The patch of target treated here poses a mixed chemical problem. Helices and short loops present a greasy surface made of leucine, valine, alanine, tryptophan and phenylalanine, but lysines, an arginine and a glutamate sit around and among them. A binder has to cover the greasy part without stranding its own polar groups or setting like charges against each other. Which side chains manage that, and where?

The target is HcpC, a putative beta-lactamase from Ruminococcus, and the sequence shown may be one domain of it. The binder is a nanobody, whose three binding loops are called CDR1, CDR2 and CDR3. Structures and changes in binding alike are computed here; nobody has measured them.

Target sequence: MSLFDKMKKHQPPEKPNDGEFKSDVNTILHGTSVQNRKEMCELEYMKARRLLKNPTVETVARAKNIMNTLATDFDYLPAVLWMAEFSVNGVKNPEQAAMWYKKAADLGSANGASKIADILMDGRGVTRNPKLAMEYYKIAADNGIASASFALGEYYAKTGNREEAVKAYEKAVKGGYKDAEKKLAKLKKKF

Starting binder sequence: QVQLQESGGGLVQAGGSLRLSCAASGSDFTMVYVGWYRQAPGKQRELVAHSLVGMPDDYADSVKGRFTISRDNAKNTVYLQMNSLKPEDTAVYYCNALVYLPSGVLRGYWGQGTQVTVSS

A model of the two together, with the target as the first chain:
């Protein structure tokens, strides 16, 4: 039985350190099955990255296949994020990029949530959807993405929600997003 | 189909700078990898710097801190900024690219090369 055969047989969802490992409710013997699956994914991910250090048509194709398997079949967040970046910058396929960033967000990635929110706001490879973008920006902002707090501030200010705009800009400033300082001062000056 | 053309080479004094360009022409494609290689007379072609989507850029030890690879995706052009040039950097410089064609096929291409000569 191959390593992948064992992993597929005990396939609970697994997420890496961009954030948290979401609850895996599949039957897992004493949690060790989850840890072994994570280790197996990390080893395959590292194998793919080693292939990419010596890029050829063959090694890039093999690495992409490994990343796609990890992202699709094992919900391994580093591979999902790799596939998303590769879709943006490698193959320039915005529809695929949106799909992978949405999956990253659904797996608990704050960075993924911020990226899919930007995509929905701009309509890159998907129909523009500012309302859904705001839902993802809230997730990203709640998990410390200062630029997402700024984006919420811009939306609230534009829609006349002054109190919420102030709160969002304040959060962005606390998170180090300096562009929000001028916006916040302007809103407060109207006292 | 896809053609790569290097430019920006020439004669320069030690300590000087040059910027090489690798322009890709042809129909719809995307470059997922670009590598700069060099070959001095009588020596094997060696990697200088490369950039792969999804990976950090990487450099030969002999050029780290002096050379920088960069991209302009809008122009399908890749650059090699070479600072603090030394006589040992004298070589013909080649670009290599791995490209996804519209068909989804991954193909590799080489440029013709550009001469860099660094005088002491």
């Amino acid at each position: 039985m191959s390593l992948f055969d064992k992993m597929k047989k005990h396939q609970p969802p697994e997420k890496p350190n961009d954030g948290e490992f979401k609850s895996d409710v599949n039957t897992i013997l004493h949690g060790t099955s989850v840890q072994n699956r994570k280790e197996m994914c990390e080893l395959e991910y590292m194998k793919a990255r080693r292939l990419l250090k010596n890029p050829t048509v063959e090694t890039v194709a093999r690495a992409k296949n490994i990343m796609n398997t990890l992202a699709t079949d094992f919900d391994y967040l580093p591979a999902v994020l790799w596939m998303a970046e590769f879709s943006v910058n490698g193959v320039k396929n915005p529809e695929q990029a949106a799909m992978w960033y949405k999956k990253a967000a659904d797996l608990g990635s704050a960075n993924g949530a911020s990226k899919i929110a930007d995509i929905l706001m701009d309509g890159r490879g998907v129909t523009r959807n500012p309302k859904l973008a705001m839902e993802y920006y809230k997730i990203a902002a709640d998990n410390g993405i200062a630029s997402a707090s700024f984006a919420l501030g811009e939306y609230y200010a534009k829609t006349g929600n002054r109190e919420e705009a102030v709160k969002a800009y304040e959060k962005a400033v606390k998170g180090g997003y300096k562009d929000a300082e001028k916006k916040l001062a302007k809103l407060k000056k109207k006292f | 189909q896809v053609q790569l053309q290097e430019s920006g080479g020439g004669l320069v004094q030690a300590g000087g700078s040059l910027r090489l360009s690798c322009a890709a022409s042809g129909s719809d494609f995307t470059m997922v990898y670009v590598g700069w290689y060099r070959q001095a007379p009588g020596k094997q072609r060696e990697l200088v710097a490369h950039s792969l989507v999804g990976m950090p850029d990487d450099y030969a030890d002999s050029v780290k801190g002096r050379f920088t690879i960069s991209r302009d995706n809008a122009k399908n052009t890749v650059y090699l900024q070479m600072n603090s040039l030394k006589p040992e950097d004298t070589a013909v410089y080649y670009c290599n690219a791995l490209v996804y064609l519209p068909s989804g096929v991954l193909r590799g291409y080489w440029g013709q090369g550009t001469q860099v000569t660094v005088s002491s």

Residues are numbered sequentially along each chain. The starting binder is the first baseline, and every edit is judged against the baseline of its moment.

### Trial 1: position 55

True or false: phenylalanine in place of the binder's Met55, in CDR2, would cost it some of its binding to the target?

True; a plain loss of binding is predicted, and the baseline stays as it is. Met55 lies against the target's Arg49 and Leu52, a flexible greasy chain over one charged and one greasy neighbor. With phenylalanine the model no longer places the interface with confidence, so there are no new contacts to read. A rigid ring may simply suit this spot less well than methionine's flexible chain.

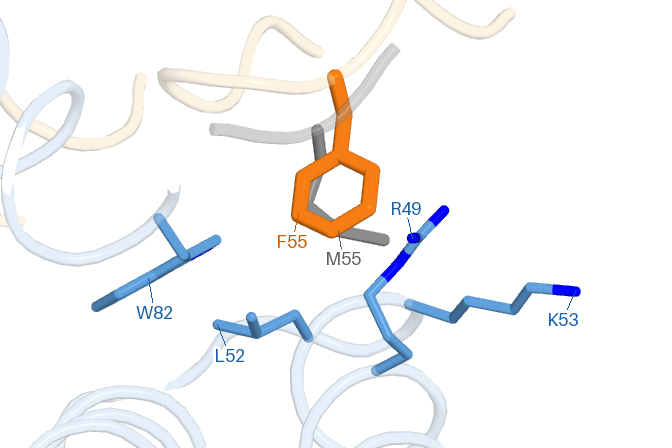
The edit of the binder's Met55 to phenylalanine, near the target's Arg49, Leu52, Lys53 and Trp82, with the old side chain in gray, the new one in orange and target residues in blue. Only one of the repeated predictions is pictured each time, with dashes for its possible hydrogen bonds; the discussion ignores those that don't recur across predictions.

### Trial 2: positions 50, 100 and 106

I'm planning to introduce three edits together: glutamine in place of His50 in CDR2, and phenylalanine in place of Tyr100 and isoleucine in place of Leu106, both in CDR3. What happens to binding?

It decreases, by a plain margin in the prediction, and the baseline is kept. The contacts don't say why. Gln50 still touches the target's Pro55 and adds a side-chain hydrogen bond to the backbone of Lys53. Phe100 keeps Phe86 and Val91 and gains Gly90, while Ile106 keeps Val57 and Val60 and gains Ala61. The only contacts lost are small ones made by the binder's Thr30 and Val53. Since the three edits came together, none can be singled out.

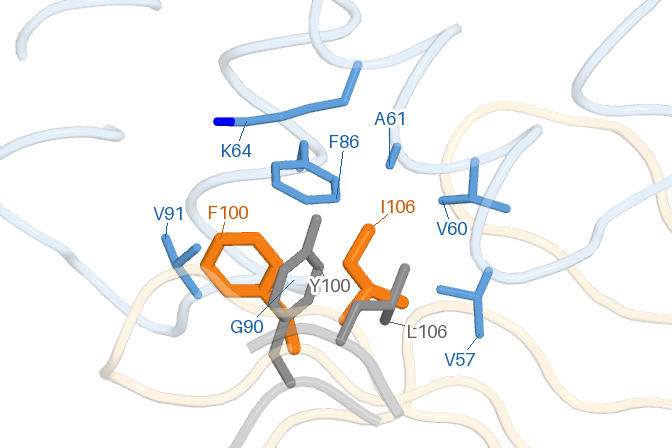
The edits of the binder's Tyr100 to phenylalanine and Leu106 to isoleucine, near the target's Val57, Val60, Ala61, Lys64, Phe86, Gly90 and Val91.

### Trial 3: position 32

Would you kindly say whether aspartate in place of Val32, in CDR1, is a gain or a loss for binding?

Seemingly a loss, and a plain one in the model; the baseline is unchanged. Val32 rests on the target's Phe86 and Gly90. Asp32 leaves both and forms a salt bridge with the target's Lys64, and the whole binder settles into a different pose. The new charge pair is sensible chemistry, but it probably doesn't repay the greasy contact given up at Phe86.

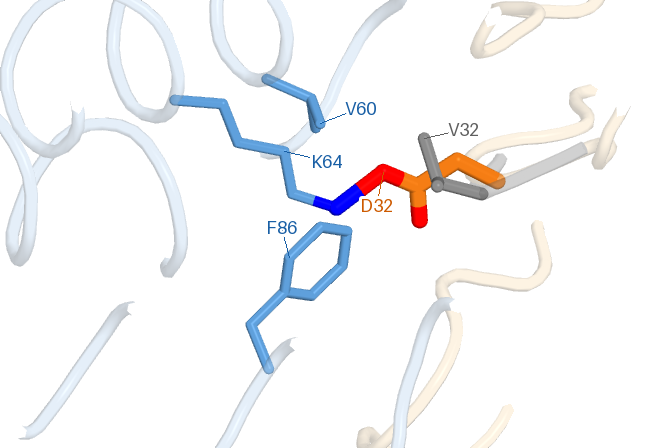
The edit of the binder's Val32 to aspartate, with the old binder laid onto the new pose, near the target's Val60, Lys64 and Phe86.

### Trial 4: position 55 again

Sorry for my English, but I want to ask: with tyrosine in place of Met55, is binding to the target going down?

Yes, it goes down, and the predicted drop is large. The baseline keeps its methionine. As with phenylalanine, the interface can't be modelled with confidence, so the contacts with the target's Arg49 and Leu52 can't be compared. Two aromatic rings have now failed to replace Met55 in the predictions, which fits the idea that this spot prefers a slim, flexible chain.

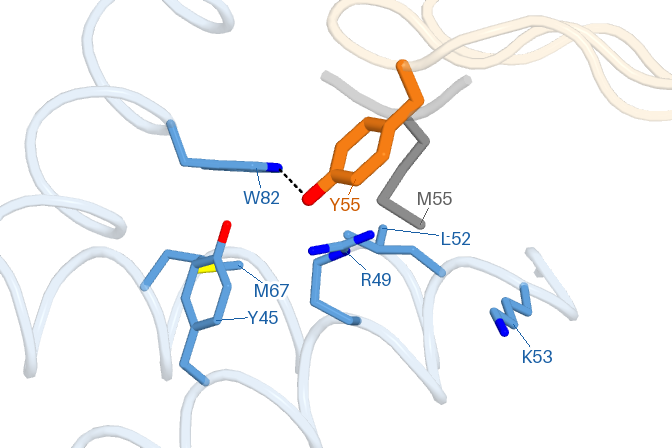
The edit of the binder's Met55 to tyrosine, near the target's Tyr45, Arg49, Leu52, Lys53, Met67 and Trp82.

### Trial 5: position 54

Would proline in place of Gly54, in CDR2, be a gain or a loss for binding to the target?

A gain, plainly so in the prediction, and the proline goes into the baseline. Gly54 has no side chain and makes only glancing contact with the target's Arg49, Trp82 and Glu85. Pro54 sits firmly against Trp82, Glu85 and Phe86, though the neighboring Val53 gives up its own touch on Phe86. The likely reason is the added greasy surface, which meets two aromatic side chains.

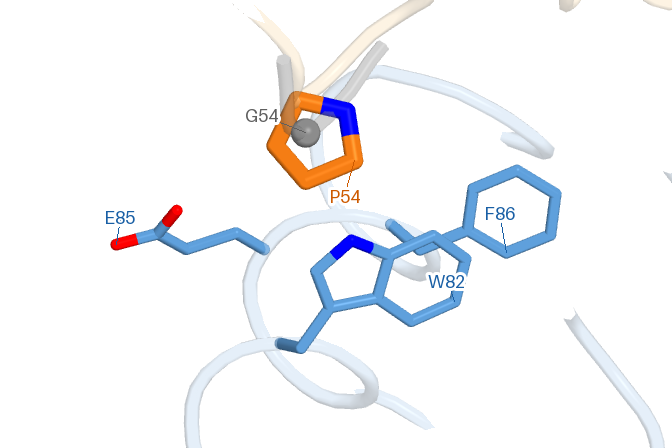
The edit of the binder's Gly54 to proline, near the target's Trp82, Glu85 and Phe86.

### Trial 6: position 33

True or false: threonine in place of Tyr33, in CDR1, would cost the binder some of its binding?

False; binding is predicted to hold at about the same level. With no gain to bank, the baseline keeps Tyr33. That tyrosine lies against the target's Pro55, while Thr33 only grazes Pro55 and Val60. Around it, the binder's Leu52 loses Pro55, but Thr30 picks up Gly90 and His50 picks up Lys53. These small gains may offset the lost ring, so the tyrosine looks useful but not essential.

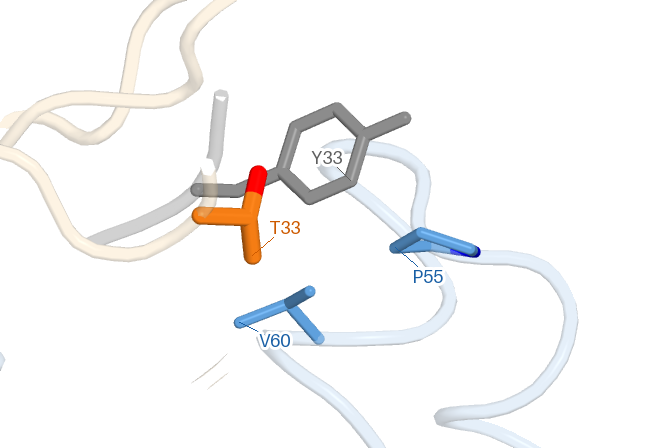
The edit of the binder's Tyr33 to threonine, near the target's Pro55 and Val60.

### Trial 7: positions 52, 53 and 100

I'm planning to introduce isoleucine in place of both Leu52 and Val53 in CDR2, along with phenylalanine in place of Tyr100 in CDR3. What happens to binding?

The model has it decreasing, plainly, so the baseline stands. Yet the listed contacts don't change at all. Ile52 still covers the target's Leu52 and Pro55, Ile53 still touches Asn89, and Phe100 still lies on Phe86 and Val91. Whatever causes the loss isn't visible in the contacts, and the trial can't say which of the three edits is to blame.

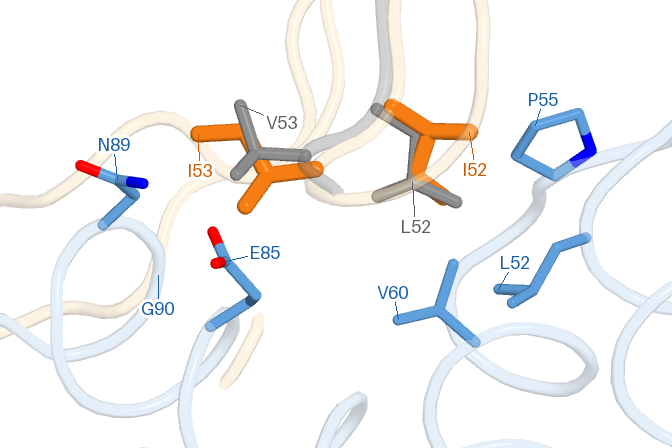
The edits of the binder's Val53 and Leu52 to isoleucine, near the target's Leu52, Pro55, Val60, Glu85, Asn89 and Gly90.

### Trial 8: positions 30, 50 and 53

Three larger side chains arrive together here: tyrosine in place of Thr30 in CDR1, and tyrosine in place of His50 and tryptophan in place of Val53 in CDR2. In your view, is this variant a gain or a loss?

Seemingly a loss, again a plain one by prediction, and the baseline doesn't move. Tyr30 keeps the target's Val91 and Lys92 but loses the hydrogen bond that Thr30's side chain made to the backbone of Val91. Tyr50 gains contact with Lys53 and a hydrogen bond to the backbone of the target's Leu52. Trp53, for all its size, touches only Asn89, just as valine did. Meanwhile the binder's Leu52 and Leu98 both come off Pro55. The added bulk may disturb its neighbors, though no single edit can be blamed.

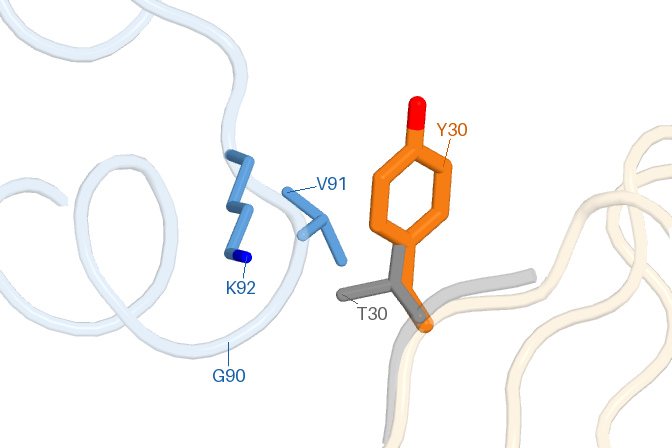
The edit of the binder's Thr30 to tyrosine, near the target's Gly90, Val91 and Lys92.

### Trial 9: positions 56, 98 and 106

Sorry to ask so plainly, but with arginine in place of Pro56 in CDR2, and lysine in place of Leu98 and phenylalanine in place of Leu106 in CDR3, is binding going down?

Yes, it goes down, and by a large predicted margin; none of the three is kept. In the baseline, Pro56 only brushes the target's Arg49, Leu98 covers Pro55 and Thr56, and Leu106 covers Val57 and Val60. The variant's interface isn't modelled confidently, so its contacts can't be read. One plausible contributor is the charge that Lys98 would bring to a largely greasy area, but the edits were not separated.

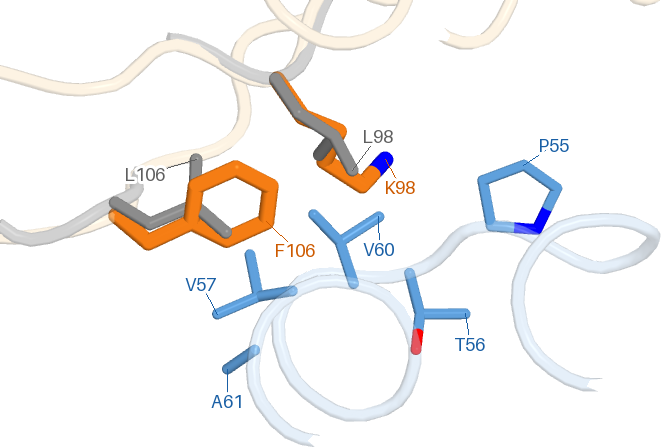
The edits of the binder's Leu98 to lysine and Leu106 to phenylalanine, with the variant laid onto the earlier design's pose, near the target's Pro55, Thr56, Val57, Val60 and Ala61.

### Trial 10: positions 32, 98 and 100

Would isoleucine in place of Val32 in CDR1, isoleucine in place of Leu98 in CDR3 and glutamine in place of Tyr100 in CDR3 be, together, a gain or a loss?

A gain, a plain one in the model, and all three edits join the baseline. Ile32 keeps valine's contacts with the target's Phe86 and Gly90. Ile98 trades Pro55 for Val57 while holding on to Thr56. Gln100 gives up Phe86 and Val91 but forms a hydrogen bond to Lys64. Nearby, the binder's Leu106 shifts from Val57 to Ala61. A polar side chain facing a lysine is a reasonable match, but the credit belongs to the set.

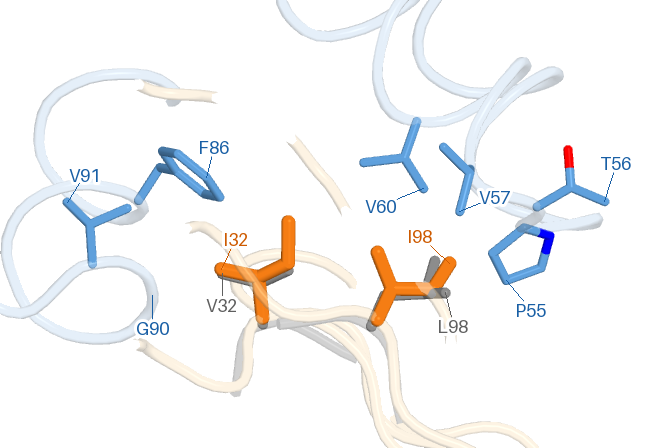
The edits of the binder's Leu98 and Val32 to isoleucine, near the target's Pro55, Thr56, Val57, Val60, Phe86, Gly90 and Val91.

### Trial 11: position 98

True or false: tryptophan in place of Ile98 would cost the binder some of its binding?

True, and the predicted loss is large, so Ile98 remains in the baseline. The isoleucine sits on the target's Thr56 and Val57. With tryptophan, no interface is modelled confidently enough to compare. The simplest reading is size: this spot probably can't take so large a ring system.

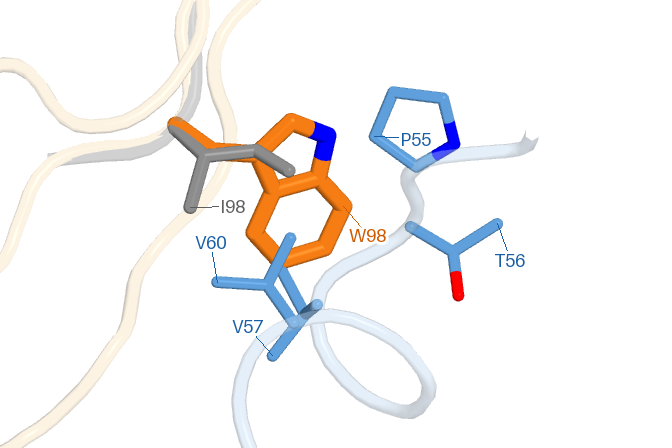
The edit of the binder's Ile98 to tryptophan, with the variant laid onto the earlier design's pose, near the target's Pro55, Thr56, Val57 and Val60.

### Trial 12: positions 30, 32 and 54

I'm planning to introduce serine in place of Thr30, valine in place of Ile32 and alanine in place of Pro54. What happens to binding?

It stays put, as far as the model can tell, and the baseline keeps its threonine, isoleucine and proline. Ser30 swaps contact with the target's Val91 for a side-chain hydrogen bond to the backbone of Gly90. Val32 touches Phe86 and Gly90 just as isoleucine does. Ala54 keeps Trp82 and Glu85 but loses Phe86, which the binder's Val53 now reaches instead. The small exchanges seem to balance out.

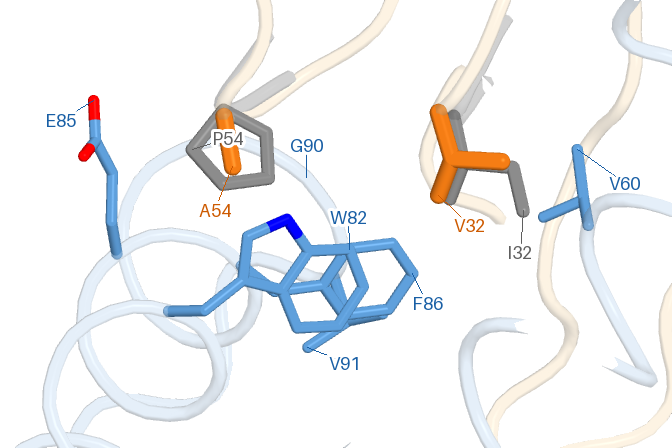
The edits of the binder's Pro54 to alanine and Ile32 to valine, near the target's Val60, Trp82, Glu85, Phe86, Gly90 and Val91.

### Trial 13: position 52

Would you kindly tell me whether arginine in place of the binder's Leu52 is a gain or a loss?

Seemingly a loss, and a large one by prediction; the leucine stays in the baseline. Leu52 lies over the target's own Leu52 and Pro55. Arg52 still touches Pro55, and its side chain makes hydrogen bonds to the backbone of the target's Leu52 and Lys53, but the greasy leucine-to-leucine contact is gone. Those hydrogen bonds probably don't make up for placing a charged group where a greasy one was.

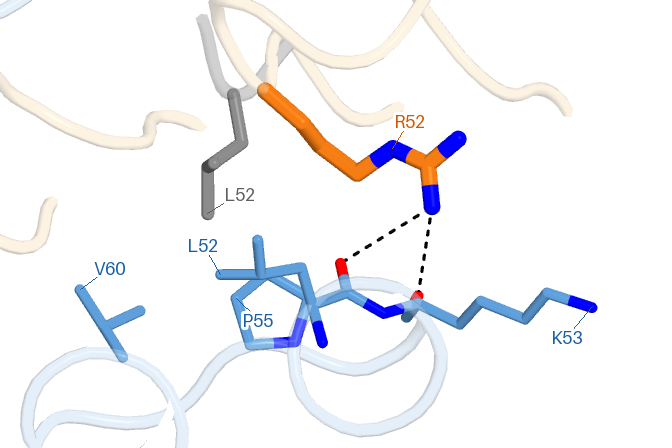
The edit of the binder's Leu52 to arginine, near the target's Leu52, Lys53, Pro55 and Val60.

### Trial 14: positions 52, 53 and 107

Forgive my English once more: after tyrosine in place of Leu52, isoleucine in place of Val53 and glutamate in place of Arg107 in CDR3, is binding going down?

Yes, it goes down, plainly, in the prediction, and the baseline is untouched. Tyr52 keeps the target's Leu52 and adds Val60, Trp82 and Phe86, but loses Pro55. Ile53 keeps Asn89 and loses Gly90. Glu107, like the arginine before it, only skims Val57. More contacts at position 52 did not bring a better prediction, and the contacts don't show which edit does the harm.

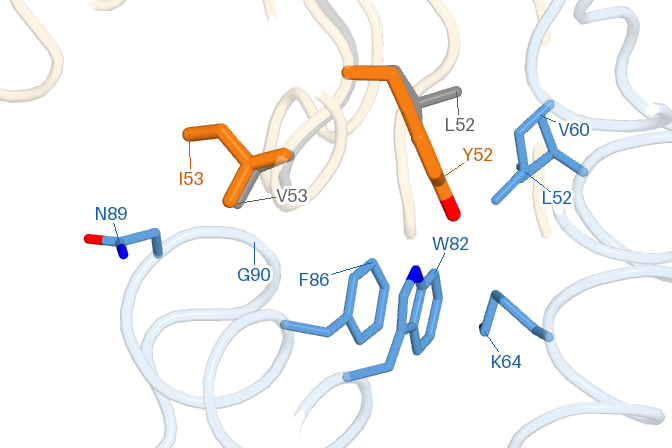
The edits of the binder's Leu52 to tyrosine and Val53 to isoleucine, near the target's Leu52, Val60, Lys64, Trp82, Phe86, Asn89 and Gly90.

### Trial 15: position 53

Would alanine in place of Val53 be a gain or a loss for binding to the target?

A gain, plain in the prediction, and Ala53 enters the baseline. The contacts alone wouldn't suggest it: valine touches the target's Asn89 and Gly90, and alanine touches only Asn89. Perhaps a small side chain is simply more at ease here beside a polar asparagine. The larger side chains tried at this position all came in variants that were predicted to bind less well, which agrees with that reading without proving it.

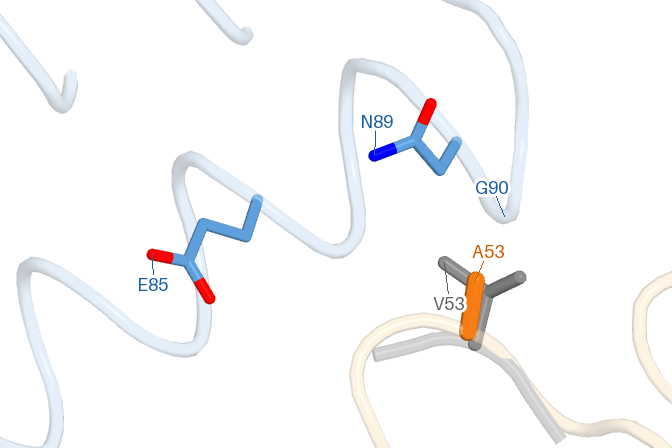
The edit of the binder's Val53 to alanine, near the target's Glu85, Asn89 and Gly90.

### Trial 16: position 98 again

True or false: alanine in place of Ile98 would cost the binder some of its binding?

True; a large loss is predicted, and the baseline keeps Ile98. The isoleucine reaches the target's Pro55, Thr56 and Val57, while Ala98 reaches only Val57, and the binder shifts to a different pose. Alanine is probably too small to fill this spot, just as tryptophan seemed too big.

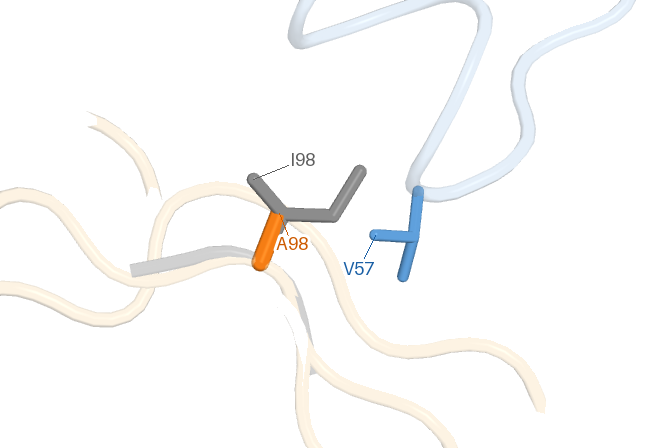
The edit of the binder's Ile98 to alanine, with the old binder laid onto the new pose, near the target's Val57.

### The design that comes out on top

The best design is the baseline as it stood after alanine replaced Val53. It differs from the start by Ile32, Ala53, Pro54, Ile98 and Gln100. Its interface is modelled with confidence, and its predicted binding is far better than the starting binder's.

Final binder sequence: QVQLQESGGGLVQAGGSLRLSCAASGSDFTMIYVGWYRQAPGKQRELVAHSLAPMPDDYADSVKGRFTISRDNAKNTVYLQMNSLKPEDTAVYYCNAIVQLPSGVLRGYWGQGTQVTVSS

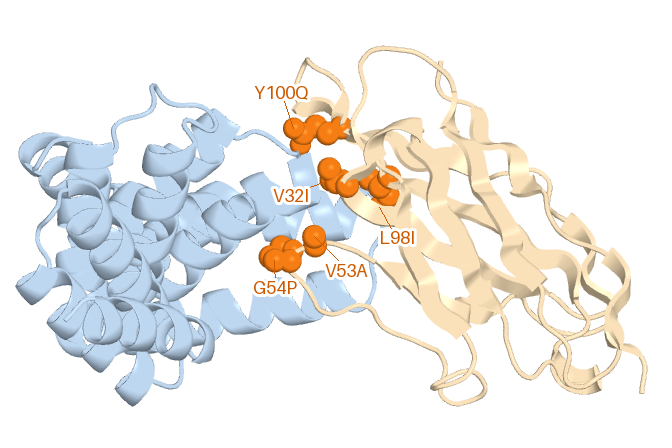
The whole final complex, with the target in pale blue, the binder in pale orange, and the side chains that differ from the start as orange spheres.

### What this target wants from a binder

The predictions favor a greasy core with well-chosen sizes. Position 98 is the most demanding: it wants a mid-sized greasy side chain such as isoleucine over the target's Pro55, Thr56 and Val57. Alanine and tryptophan each bring a large predicted loss there, and lysine appeared in a variant that also fell far.

Position 52 wants leucine against the target's Leu52 and Pro55. Arginine is costly on its own, and isoleucine and tyrosine appeared only in weaker combinations. Position 55 wants methionine by Arg49 and Leu52, not an aromatic ring. Position 32 wants valine or isoleucine against Phe86, not aspartate.

At position 54, proline is favored over glycine beside Trp82, Glu85 and Phe86, and alanine may serve nearly as well. At position 53, small is better: alanine beats valine. Position 100 can be glutamine, which bonds to Lys64, although its benefit was never separated from that of its partners. Leu106 lies on Val60 and Ala61, and its replacements were tried only in losing combinations. Position 33 is forgiving, since threonine does about as well as tyrosine.

What to avoid is charge placed over the greasy patch, bulk added where a small or mid-sized side chain already fits, and trust in contact counts alone. One loose end remains: the binder's Arg71 sits close to the target's Lys92, a pairing of like charges that no trial addressed.